Mutations in an antibody Fv against a Streptomyces acyl carrier protein

The target is an acyl carrier protein from Streptomyces: MNAAEVVNTLLVQRFGVAPADITHETPLRTLRLDSLALEELRVLIEERLDIDLDEVSLTPRNTVGQLVTAVDGNVPA

The starting antibody Fv is: VH: EVQLVQSGAEVKKPGESLKISCKGSGYTFKYYRIGWVRQMPGKGLEWMGIISPYLSLTRYSPSFQGQVTISADKSITTAYLQWSSLKASDTAMYYCARFASGMKESGQQLWGQGTLVTVSS VL: DIVMTQTPLSSPVTLGQPASISCRSSQSLEDEKGNIYLSWLQQRPGQPPRLLIYEGSNRASGVPDRFSGSGAGTDFTLKISRVEAEDVGVYYCMQDLQGTYTFGGGTKVEIK

In silico complex, binder last:
């Protein structure tokens, strides 16, 4: 799966986000993702893609699109 | 069927260690957090900390940071609260509670029956 | 930590009369989409807490319609339209905004 598919799948399946609420412009804080939930999301993405996101700054102010871009930038070619 | 079952009451002496448990059943363990709450005799509820059991991610209330350890064994769907050295002031009822994260309906909150811990000389 | 302040500390009420419990938070429990991170719990004597109201105003399963929650921002209210004997106990507000969970100090409802 690519970065966008993994992020969208986790948001829907793990965090209960309606697919219609997910757009590139959607701020993560509007999806009821508190700071602990963001930490949970980071770990789950790392496990699914076998990557390291320690260098990625992720806050509730980030959008879904920004998250996908950051994750994709850490996927080996 | 969805329930949290806590370990039985404990009578301990100051300086002893203790580990109490909270077993979840009837639901998908990895989708929910487990929080621990203290209620001292005649007092209100105090949040101690919370764990995402599948991921072993913990967060403590500042009042309890360094005072207790919260852990989980996801293979048996059980969360733990433990003390290395009990004090008389640890005498209280301890509850575990299940909490959702994200957009999940927070109406799925569920409480265990409580574990009474008595610490006296 | 978010501080939750409840008033009153005790609410003696004549059977069949209304009760109103207030909870104030040190910061907004409402996000930009209007989601509310405030719950009300009931603890009857000798029992564990149970969920009454979640997300500010939604009654949990099995909770009678005499219980209602309202409020926004930092100010929230639990109302019991007609207090019954089974409503005796302590009521707590609780926030779940930042992956931390803090409680108000509690309000004891009792029949006078």
């Amino acid at each position: 799966m690519n970065a966008a598919e993994v992020v969208n799948t986790l948001l829907v399946q793990r965090f209960g986000v309606a697919p219609a609420d997910i757009t590139h412009e959607t701020p993560l804080r509007t999806l009821r993702l508190d700071s602990l939930a963001l930490e949970e999301l980071r770990v789950l993405i790392e496990e699914r893609l076998d990557i390291d996101l320690d260098e990625v700054s992720l806050t509730p102010r980030n959008t879904v699109g920004q998250l996908v871009t950051a994750v994709d930038g850490n996927v080996p070619a | 069927e969805v329930q949290l079952v806590q370990s039985g009451a404990e009578v301990k002496k100051p300086g002893e260690s203790l580990k109490i448990s909270c077993k979840g059943s009837g639901y998908t363990f990895k989708y929910y957090r487990i929080g621990w709450v203290r209620q001292m005799p005649g007092k209100g509820l105090e949040w101690m900390g919370i764990i995402s059991p599948y991921l072993s991610l913990t967060r403590y209330s500042p009042s309890f940071q360094g005072q207790v350890t919260i852990s989980a064994d996801k293979s048996i769907t059980t969360a733990y609260l433990q003390w290395s050295s009990l004090k008389a002031s640890d005498t209280a009822m301890y509850y575990c509670a299940r909490f959702a994260s994200g957009m999940k309906e927070s109406g799925q909150q569920l409480w265990g029956q409580g574990t009474l811990v008595t610490v006296s000389s | 930590d978010i501080v939750m302040t409840q008033t009153p500390l005790s609410s003696p009420v004549t059977l069949g009369q209304p009760a109103s419990i207030s909870c104030r938070s040190s910061q907004s429990l409402e996000d930009e989409k209007g989601n509310i991170y405030l719950s009300w719990l009931q603890q009857r004597p000798g029992q564990p807490p149970r969920l009454l109201i979640y997300e500010g105003s939604n009654r949990a399963s099995g909770v009678p319609d005499r219980f209602s929650g309202s409020g926004a921002g930092t100010d929230f209210t639990l109302k019991i339209s007609r207090v019954e004997a089974e409503d005796v106990g302590v009521y707590y507000c609780m926030q779940d905004l930042q992956g931390t969970y803090t409680f108000g100090g509690g309000t004891k409802v009792e029949i006078k």

Numbering runs sequentially along each chain and follows no antibody scheme. All structures here are modelled, and every statement about binding is a prediction drawn from a computed assessment of the interface, with nothing measured.

The site has three parts. The target's helix from Ser35 onward, with Asp34 just before it, presents leucine, valine and acidic side chains to heavy-chain Arg33 and CDR-H2. Target Arg14, Phe15 and Gly16, where a helix runs into a loop, meet CDR-H1 and CDR-H3. Target Arg29 to Arg32 face acidic residues of the light chain. Each mutant is made from the best design so far, the template, and compared with it.

The first mutant changes heavy-chain serine 106 to leucine, in CDR-H3, and predicted affinity rises sharply. Serine only grazes target Arg32, whereas leucine packs against it. An arginine has a long aliphatic stem, and covering it with a nonpolar side chain is a plausible source of the gain. Contacts also rearrange elsewhere: heavy-chain Arg59 gains a salt bridge to target Asp34, while heavy-chain Arg33 loses one to target Glu40. This mutant becomes the template.

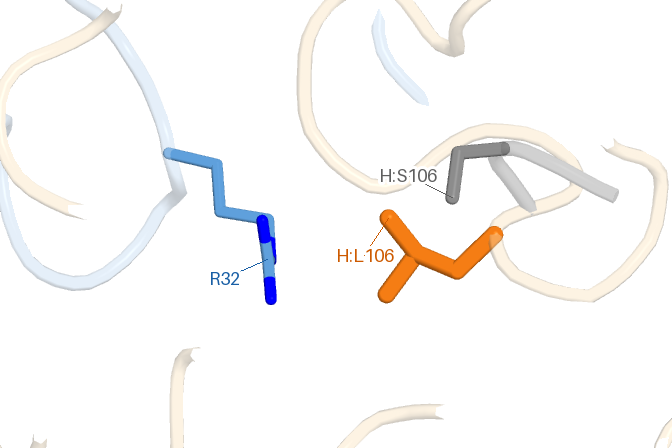
Heavy-chain serine 106 to leucine beside target Arg32, with the old side chain gray, the new one orange and the target blue. The close-ups each come from a single predicted structure, whose polar contacts are dashed; the text counts only contacts that most of the models share.

Changing heavy-chain arginine 33 to methionine together with light-chain asparagine 35 to histidine is predicted to be very damaging. In the template, the arginine pairs with target Asp34 and lies against Leu36, and the asparagine hydrogen-bonds to the backbone of target Thr30. The mutant cannot be placed reliably, so lost charge pairing is only a possible explanation.

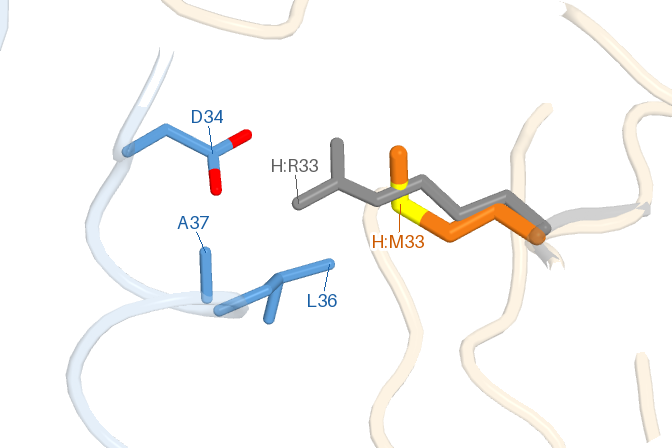
Heavy-chain arginine 33 to methionine, overlaid on the template's pose, with target Asp34, Leu36 and Ala37.

With light-chain aspartate 96 to lysine, in CDR-L3, the modelled interaction gets much weaker. The aspartate forms a salt bridge with target Arg32; the lysine finds no stable partner, and the pose shifts. A positive charge is probably unwelcome where that arginine needs to sit.

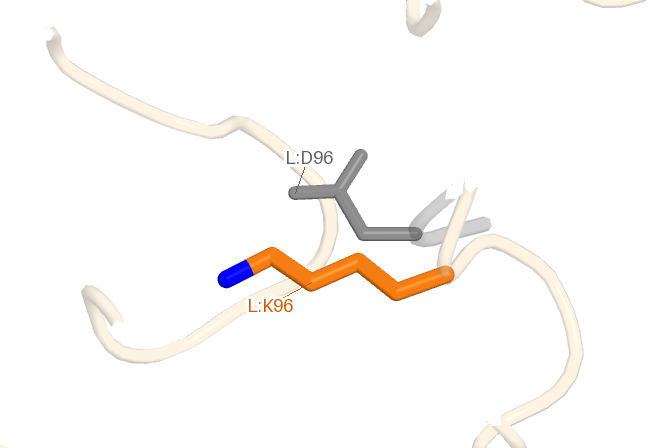
Light-chain aspartate 96 to lysine, with the old binder superposed on the new pose and no target residue near enough to draw.

Heavy-chain serine 101 to asparagine, combined with light-chain glutamine 98 to glutamate, is predicted to be beneficial. The serine hardly reaches target Phe15 and Glu40, but asparagine rests on the ring and hydrogen-bonds to the carboxylate. The new glutamate brushes target Asp34, where glutamine had no lasting contact. The contacts point toward the asparagine, although the pair does not separate the two effects. Both mutations enter the template.

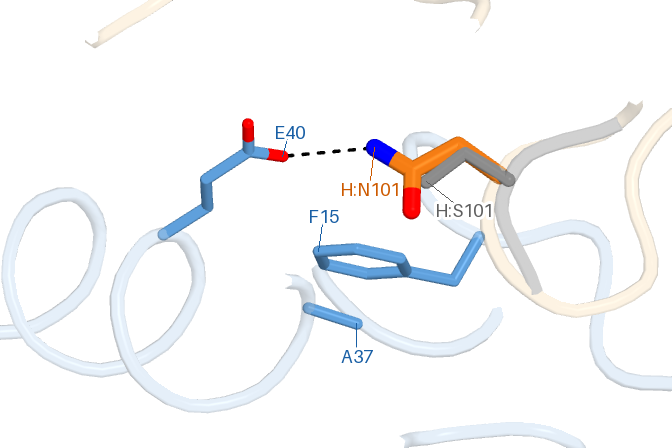
Heavy-chain serine 101 to asparagine, with target Phe15, Ala37 and Glu40.

The next mutant takes heavy-chain asparagine 101 to leucine and light-chain glycine 99 to lysine, and is far inferior by the score. Leucine stays against target Phe15 but cannot hydrogen-bond to Glu40. The lysine adds bulk for only glancing contacts with target Asp34, Ser35 and Leu36. Either change could be responsible.

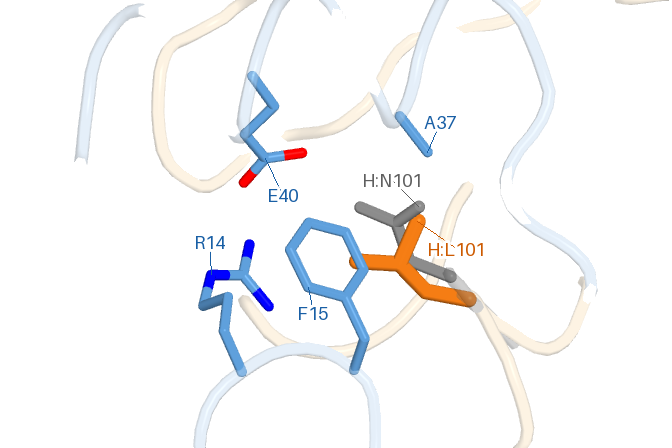
Heavy-chain asparagine 101 to leucine among target Arg14, Phe15, Ala37 and Glu40.

When heavy-chain glycine 102 goes to glutamine and light-chain glutamate 32 to tryptophan, predicted affinity falls steeply. The glycine sits lightly against target Phe15 and Leu31 to Leu33; glutamine instead contacts target Phe15 and Gly16 and bonds to the Arg14 backbone. Tryptophan keeps the glutamate's contact with target Pro27 but gives up Thr30 and the salt bridge to Arg29. The added contacts apparently do not repay what is disturbed.

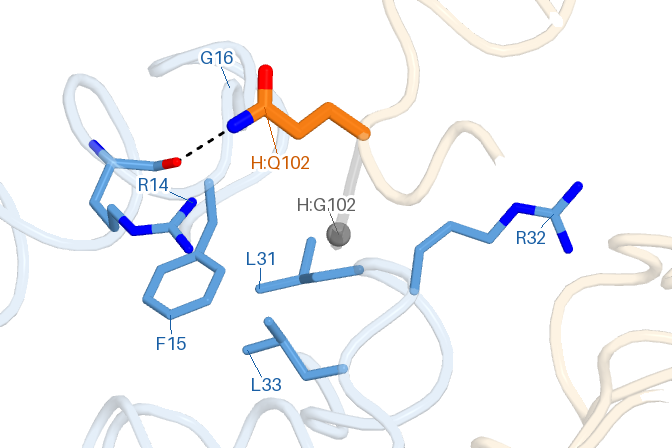
Heavy-chain glycine 102 to glutamine, with target Arg14 to Gly16 and Leu31 to Leu33.

Heavy-chain lysine 104 to glycine is predicted to be strongly deleterious. The main-chain hydrogen bond with target Phe15 survives, but the bond to the target's Gln13 backbone and the packing against Gly16 disappear. Lysine probably suits the exposed carbonyls at this helix end, and glycine may also loosen CDR-H3.

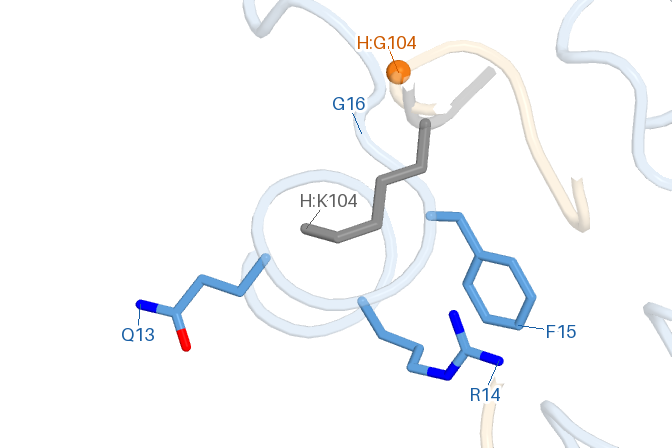
Heavy-chain lysine 104 to glycine beside target Gln13 to Gly16.

Mutating heavy-chain lysine 30 to threonine, in CDR-H1, makes the modelled interaction stronger. In the template the lysine only skims target Arg14, while threonine hydrogen-bonds to it through its own backbone. The benefit may therefore lie in how the loop sits, or in removing a positive charge near the arginine. The threonine is carried forward.

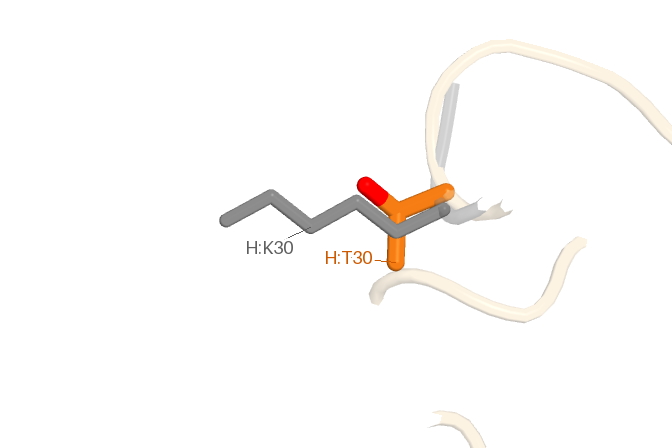
Heavy-chain lysine 30 to threonine, with no target residue within drawing range.

Heavy-chain arginine 59 to lysine, in CDR-H2, is predicted to be neutral. Lysine preserves the salt bridge with target Asp34 and the contact with Leu36, losing the hydrogen bond to Ser35. A positive charge on a long stem seems sufficient here. The template keeps its arginine.

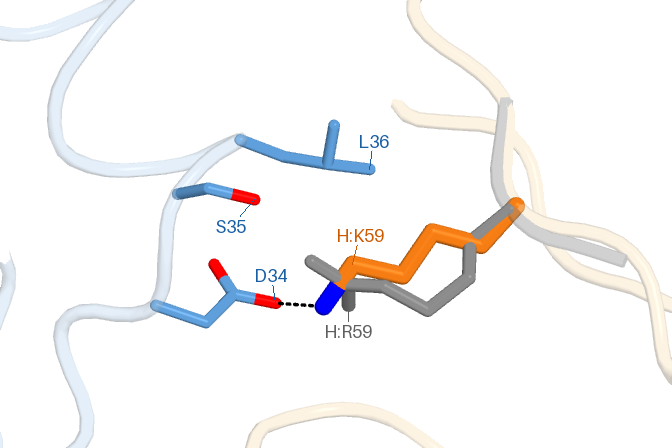
Heavy-chain arginine 59 to lysine, with target Asp34, Ser35 and Leu36.

Pairing heavy-chain arginine 33 to isoleucine with heavy-chain glycine 102 to asparagine lowers predicted affinity. Isoleucine makes no consistent contact in place of the salt bridge to target Asp34. The new asparagine settles on target Phe15, while its neighbour, heavy-chain Asn101, loses its hold on both target Phe15 and Glu40. The two asparagines may compete for room, though that cost cannot be separated from the missing salt bridge.

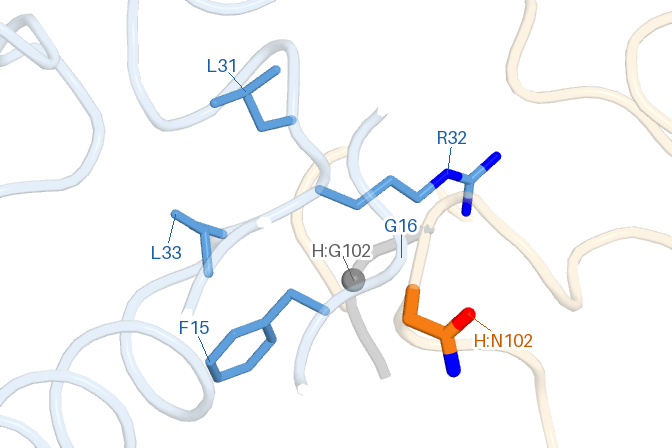
Heavy-chain glycine 102 to asparagine near target Phe15, Gly16 and Leu31 to Leu33.

Heavy-chain methionine 103 to serine is predicted to be tolerated, with little change either way. Packing against target Leu31 and Arg32 gives way to a hydrogen bond with the Leu31 backbone, and the main-chain bond to target Phe15 persists. The exchange looks about even, and methionine stays.

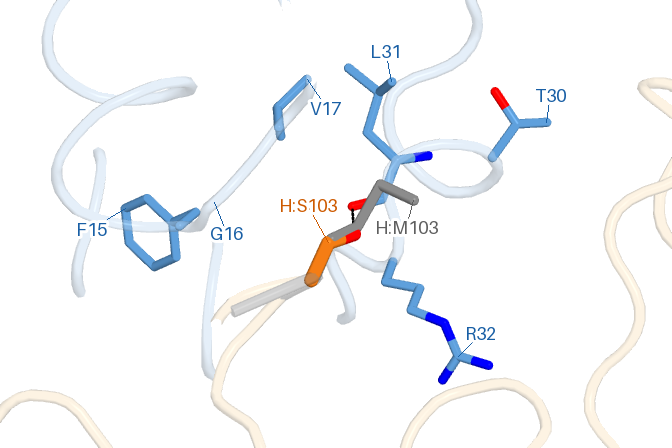
Heavy-chain methionine 103 to serine, with target Phe15 to Val17 and Thr30 to Arg32.

For heavy-chain asparagine 101 to aspartate, the modelled interaction gets weaker. Aspartate still lies on target Phe15 and even gains a salt bridge with Arg14, but it puts a negative charge beside target Glu40, to which the amide had hydrogen-bonded. Heavy-chain Ser52 loses its bond to that glutamate too. With side-chain size almost unchanged, repulsion and the lost bonds are the likely causes.

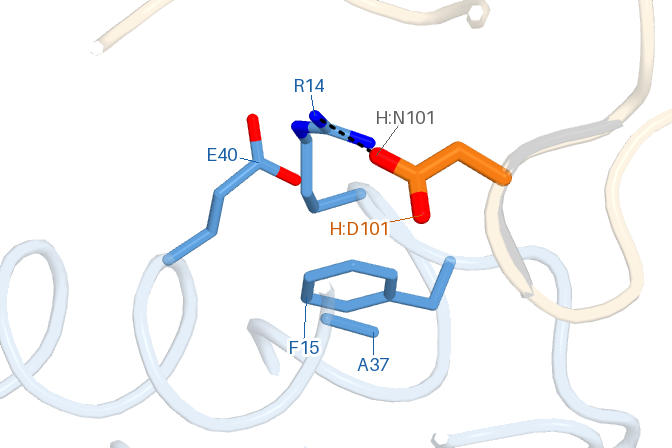
Heavy-chain asparagine 101 to aspartate, with target Arg14, Phe15, Ala37 and Glu40.

A mutant carrying heavy-chain lysine 104 to histidine and light-chain glutamate 32 to phenylalanine is markedly inferior by the score. Histidine contacts target Phe15 and Gly16 and bonds to the Arg14 backbone, but lacks the lysine's hydrogen bonds to target Gln13 and Phe15. Phenylalanine retains the packing with target Pro27 and Thr30 without the salt bridge to Arg29. Both positions lose polar contacts, and either could account for the drop.

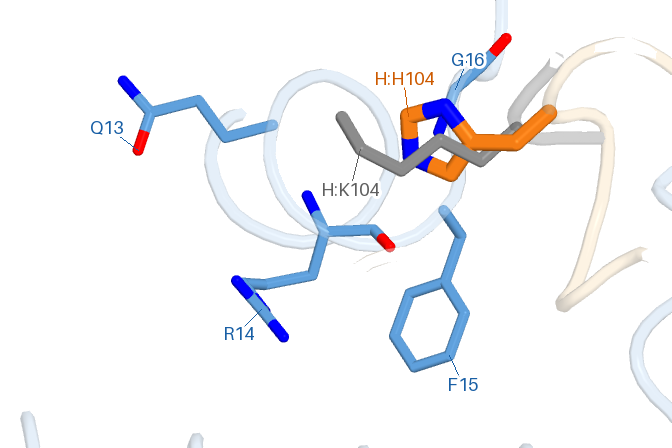
Heavy-chain lysine 104 to histidine alongside target Gln13 to Gly16.

Heavy-chain tyrosine 31 to aspartate plus heavy-chain methionine 103 to arginine leaves predicted affinity about level. Aspartate replaces the ring's packing against target Arg14 with a salt bridge. Arginine keeps the methionine's contacts and adds a salt bridge to target Asp21 and a bond to the Thr30 backbone. These new pairs may only just repay the cost of taking charges out of water, or the mutations may offset each other. Neither is kept.

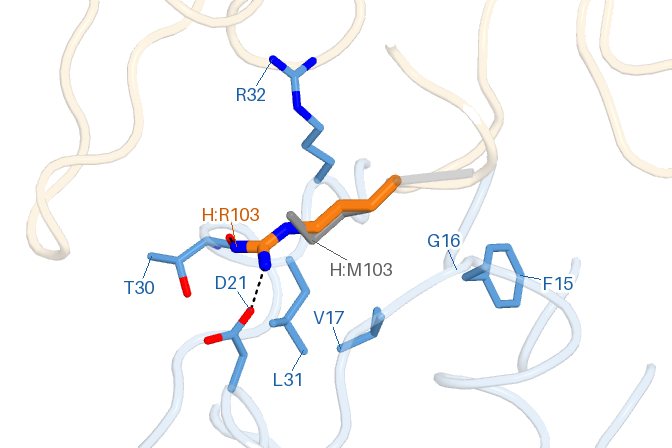
Heavy-chain methionine 103 to arginine, with target residues including Phe15, Asp21 and Thr30 to Arg32.

Light-chain lysine 33 to tyrosine with light-chain aspartate 96 to glutamate is predicted to be highly damaging. Tyrosine extends the lysine's contact with target Thr30 to Pro27 and Arg29, and glutamate still pairs with target Arg32, so the local contacts do not explain the result. Indirect effects may matter: light-chain Glu32 loses its salt bridge to target Arg29 and heavy-chain Arg59 its bridge to target Asp34, although light-chain Glu55 gains one to target Arg32.

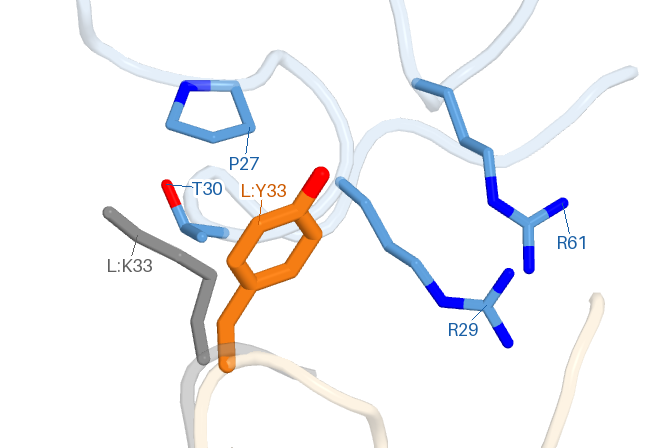
Light-chain lysine 33 to tyrosine, with the old binder superposed on the new pose, near target Pro27, Arg29, Thr30 and Arg61.

On changing heavy-chain tyrosine 31 to threonine and heavy-chain glycine 102 to tyrosine, predicted affinity falls a long way. Threonine scarcely reaches target Arg14, against which the old ring packed. The new tyrosine contacts target Phe15 and Ala37 and hydrogen-bonds to Glu40, but heavy-chain Asn101 comes off target Phe15. Crowding in CDR-H3 is again plausible, alongside the lost CDR-H1 packing.

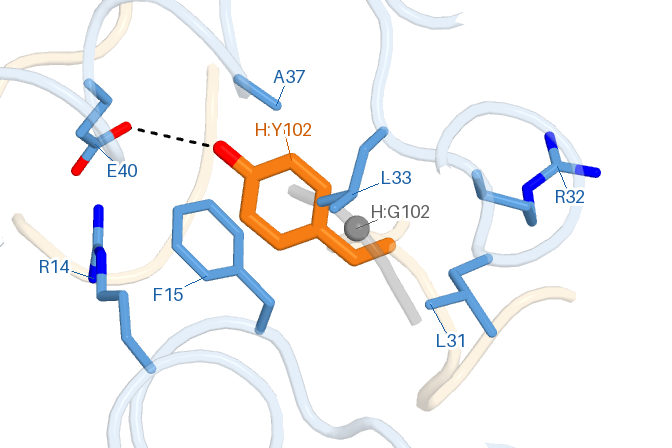
Heavy-chain glycine 102 to tyrosine, with target residues including Phe15, Ala37 and Glu40.

Light-chain glutamate 98 to aspartate is predicted to be neutral. Glutamate has only marginal contact with target Arg29 and Asp34, and aspartate with Asp34 alone, so shortening this peripheral side chain probably has little to disturb. The template is unchanged.

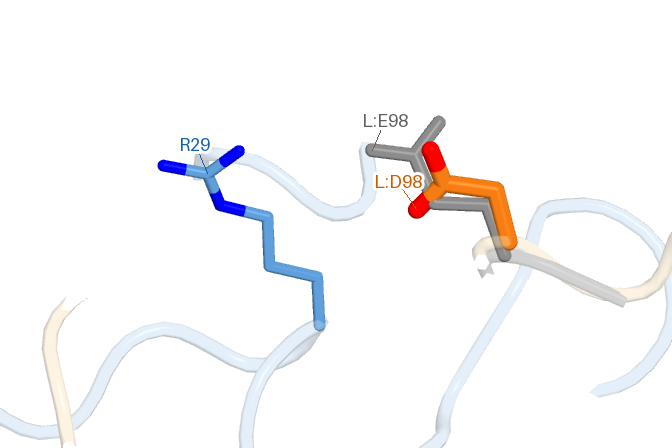
Light-chain glutamate 98 to aspartate near target Arg29.

The best design overall is therefore the standing template: VH: EVQLVQSGAEVKKPGESLKISCKGSGYTFTYYRIGWVRQMPGKGLEWMGIISPYLSLTRYSPSFQGQVTISADKSITTAYLQWSSLKASDTAMYYCARFANGMKELGQQLWGQGTLVTVSS VL: DIVMTQTPLSSPVTLGQPASISCRSSQSLEDEKGNIYLSWLQQRPGQPPRLLIYEGSNRASGVPDRFSGSGAGTDFTLKISRVEAEDVGVYYCMQDLEGTYTFGGGTKVEIK

It carries heavy-chain lysine 30 to threonine, serine 101 to asparagine and serine 106 to leucine, with light-chain glutamine 98 to glutamate. Its predicted affinity is far above that of the start, and its interface is modelled with confidence.

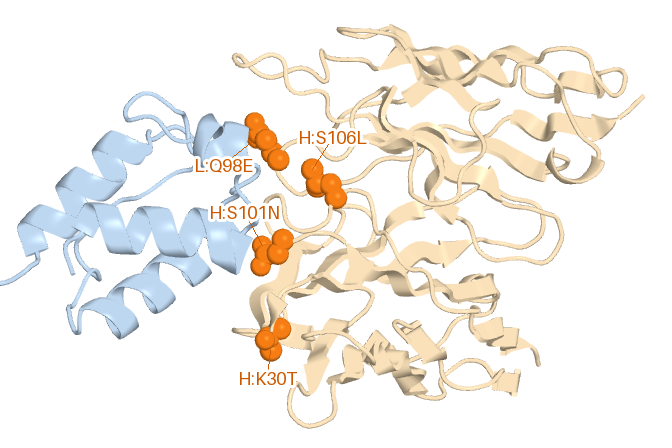
The whole final complex, with the target pale blue, the binder pale orange and side chains that differ from the start as orange spheres.

Around target Arg32, the predictions favor nonpolar packing from heavy-chain Leu106 and a countercharge from light-chain Asp96. Between target Phe15 and Glu40, they favor a neutral hydrogen-bond donor, heavy-chain Asn101. At the target's helix end, Gln13 to Gly16, they favor heavy-chain Lys104 and Thr30, with CDR-H3 pairing backbone to backbone with target Phe15. The best model also sets heavy-chain Arg33 and Arg59 against target Asp34, with lysine an adequate substitute at 59, and light-chain Glu32 against target Arg29. Heavy-chain Tyr54, Leu55 and Leu57 cover the acidic helix, though no mutant tests them.

There is latitude at heavy-chain 103, and either acid serves at light-chain 98. The predictions disfavor like charges beside target Arg32 or Glu40, and removal of the side chain at heavy-chain 104. They also argue against enlarging heavy-chain Gly102, making heavy-chain Arg33 nonpolar or making light-chain Glu32 aromatic, although that evidence comes only from double mutants. On this surface, extra contacts seem worth little when they displace the charge pairs and hydrogen bonds already in place.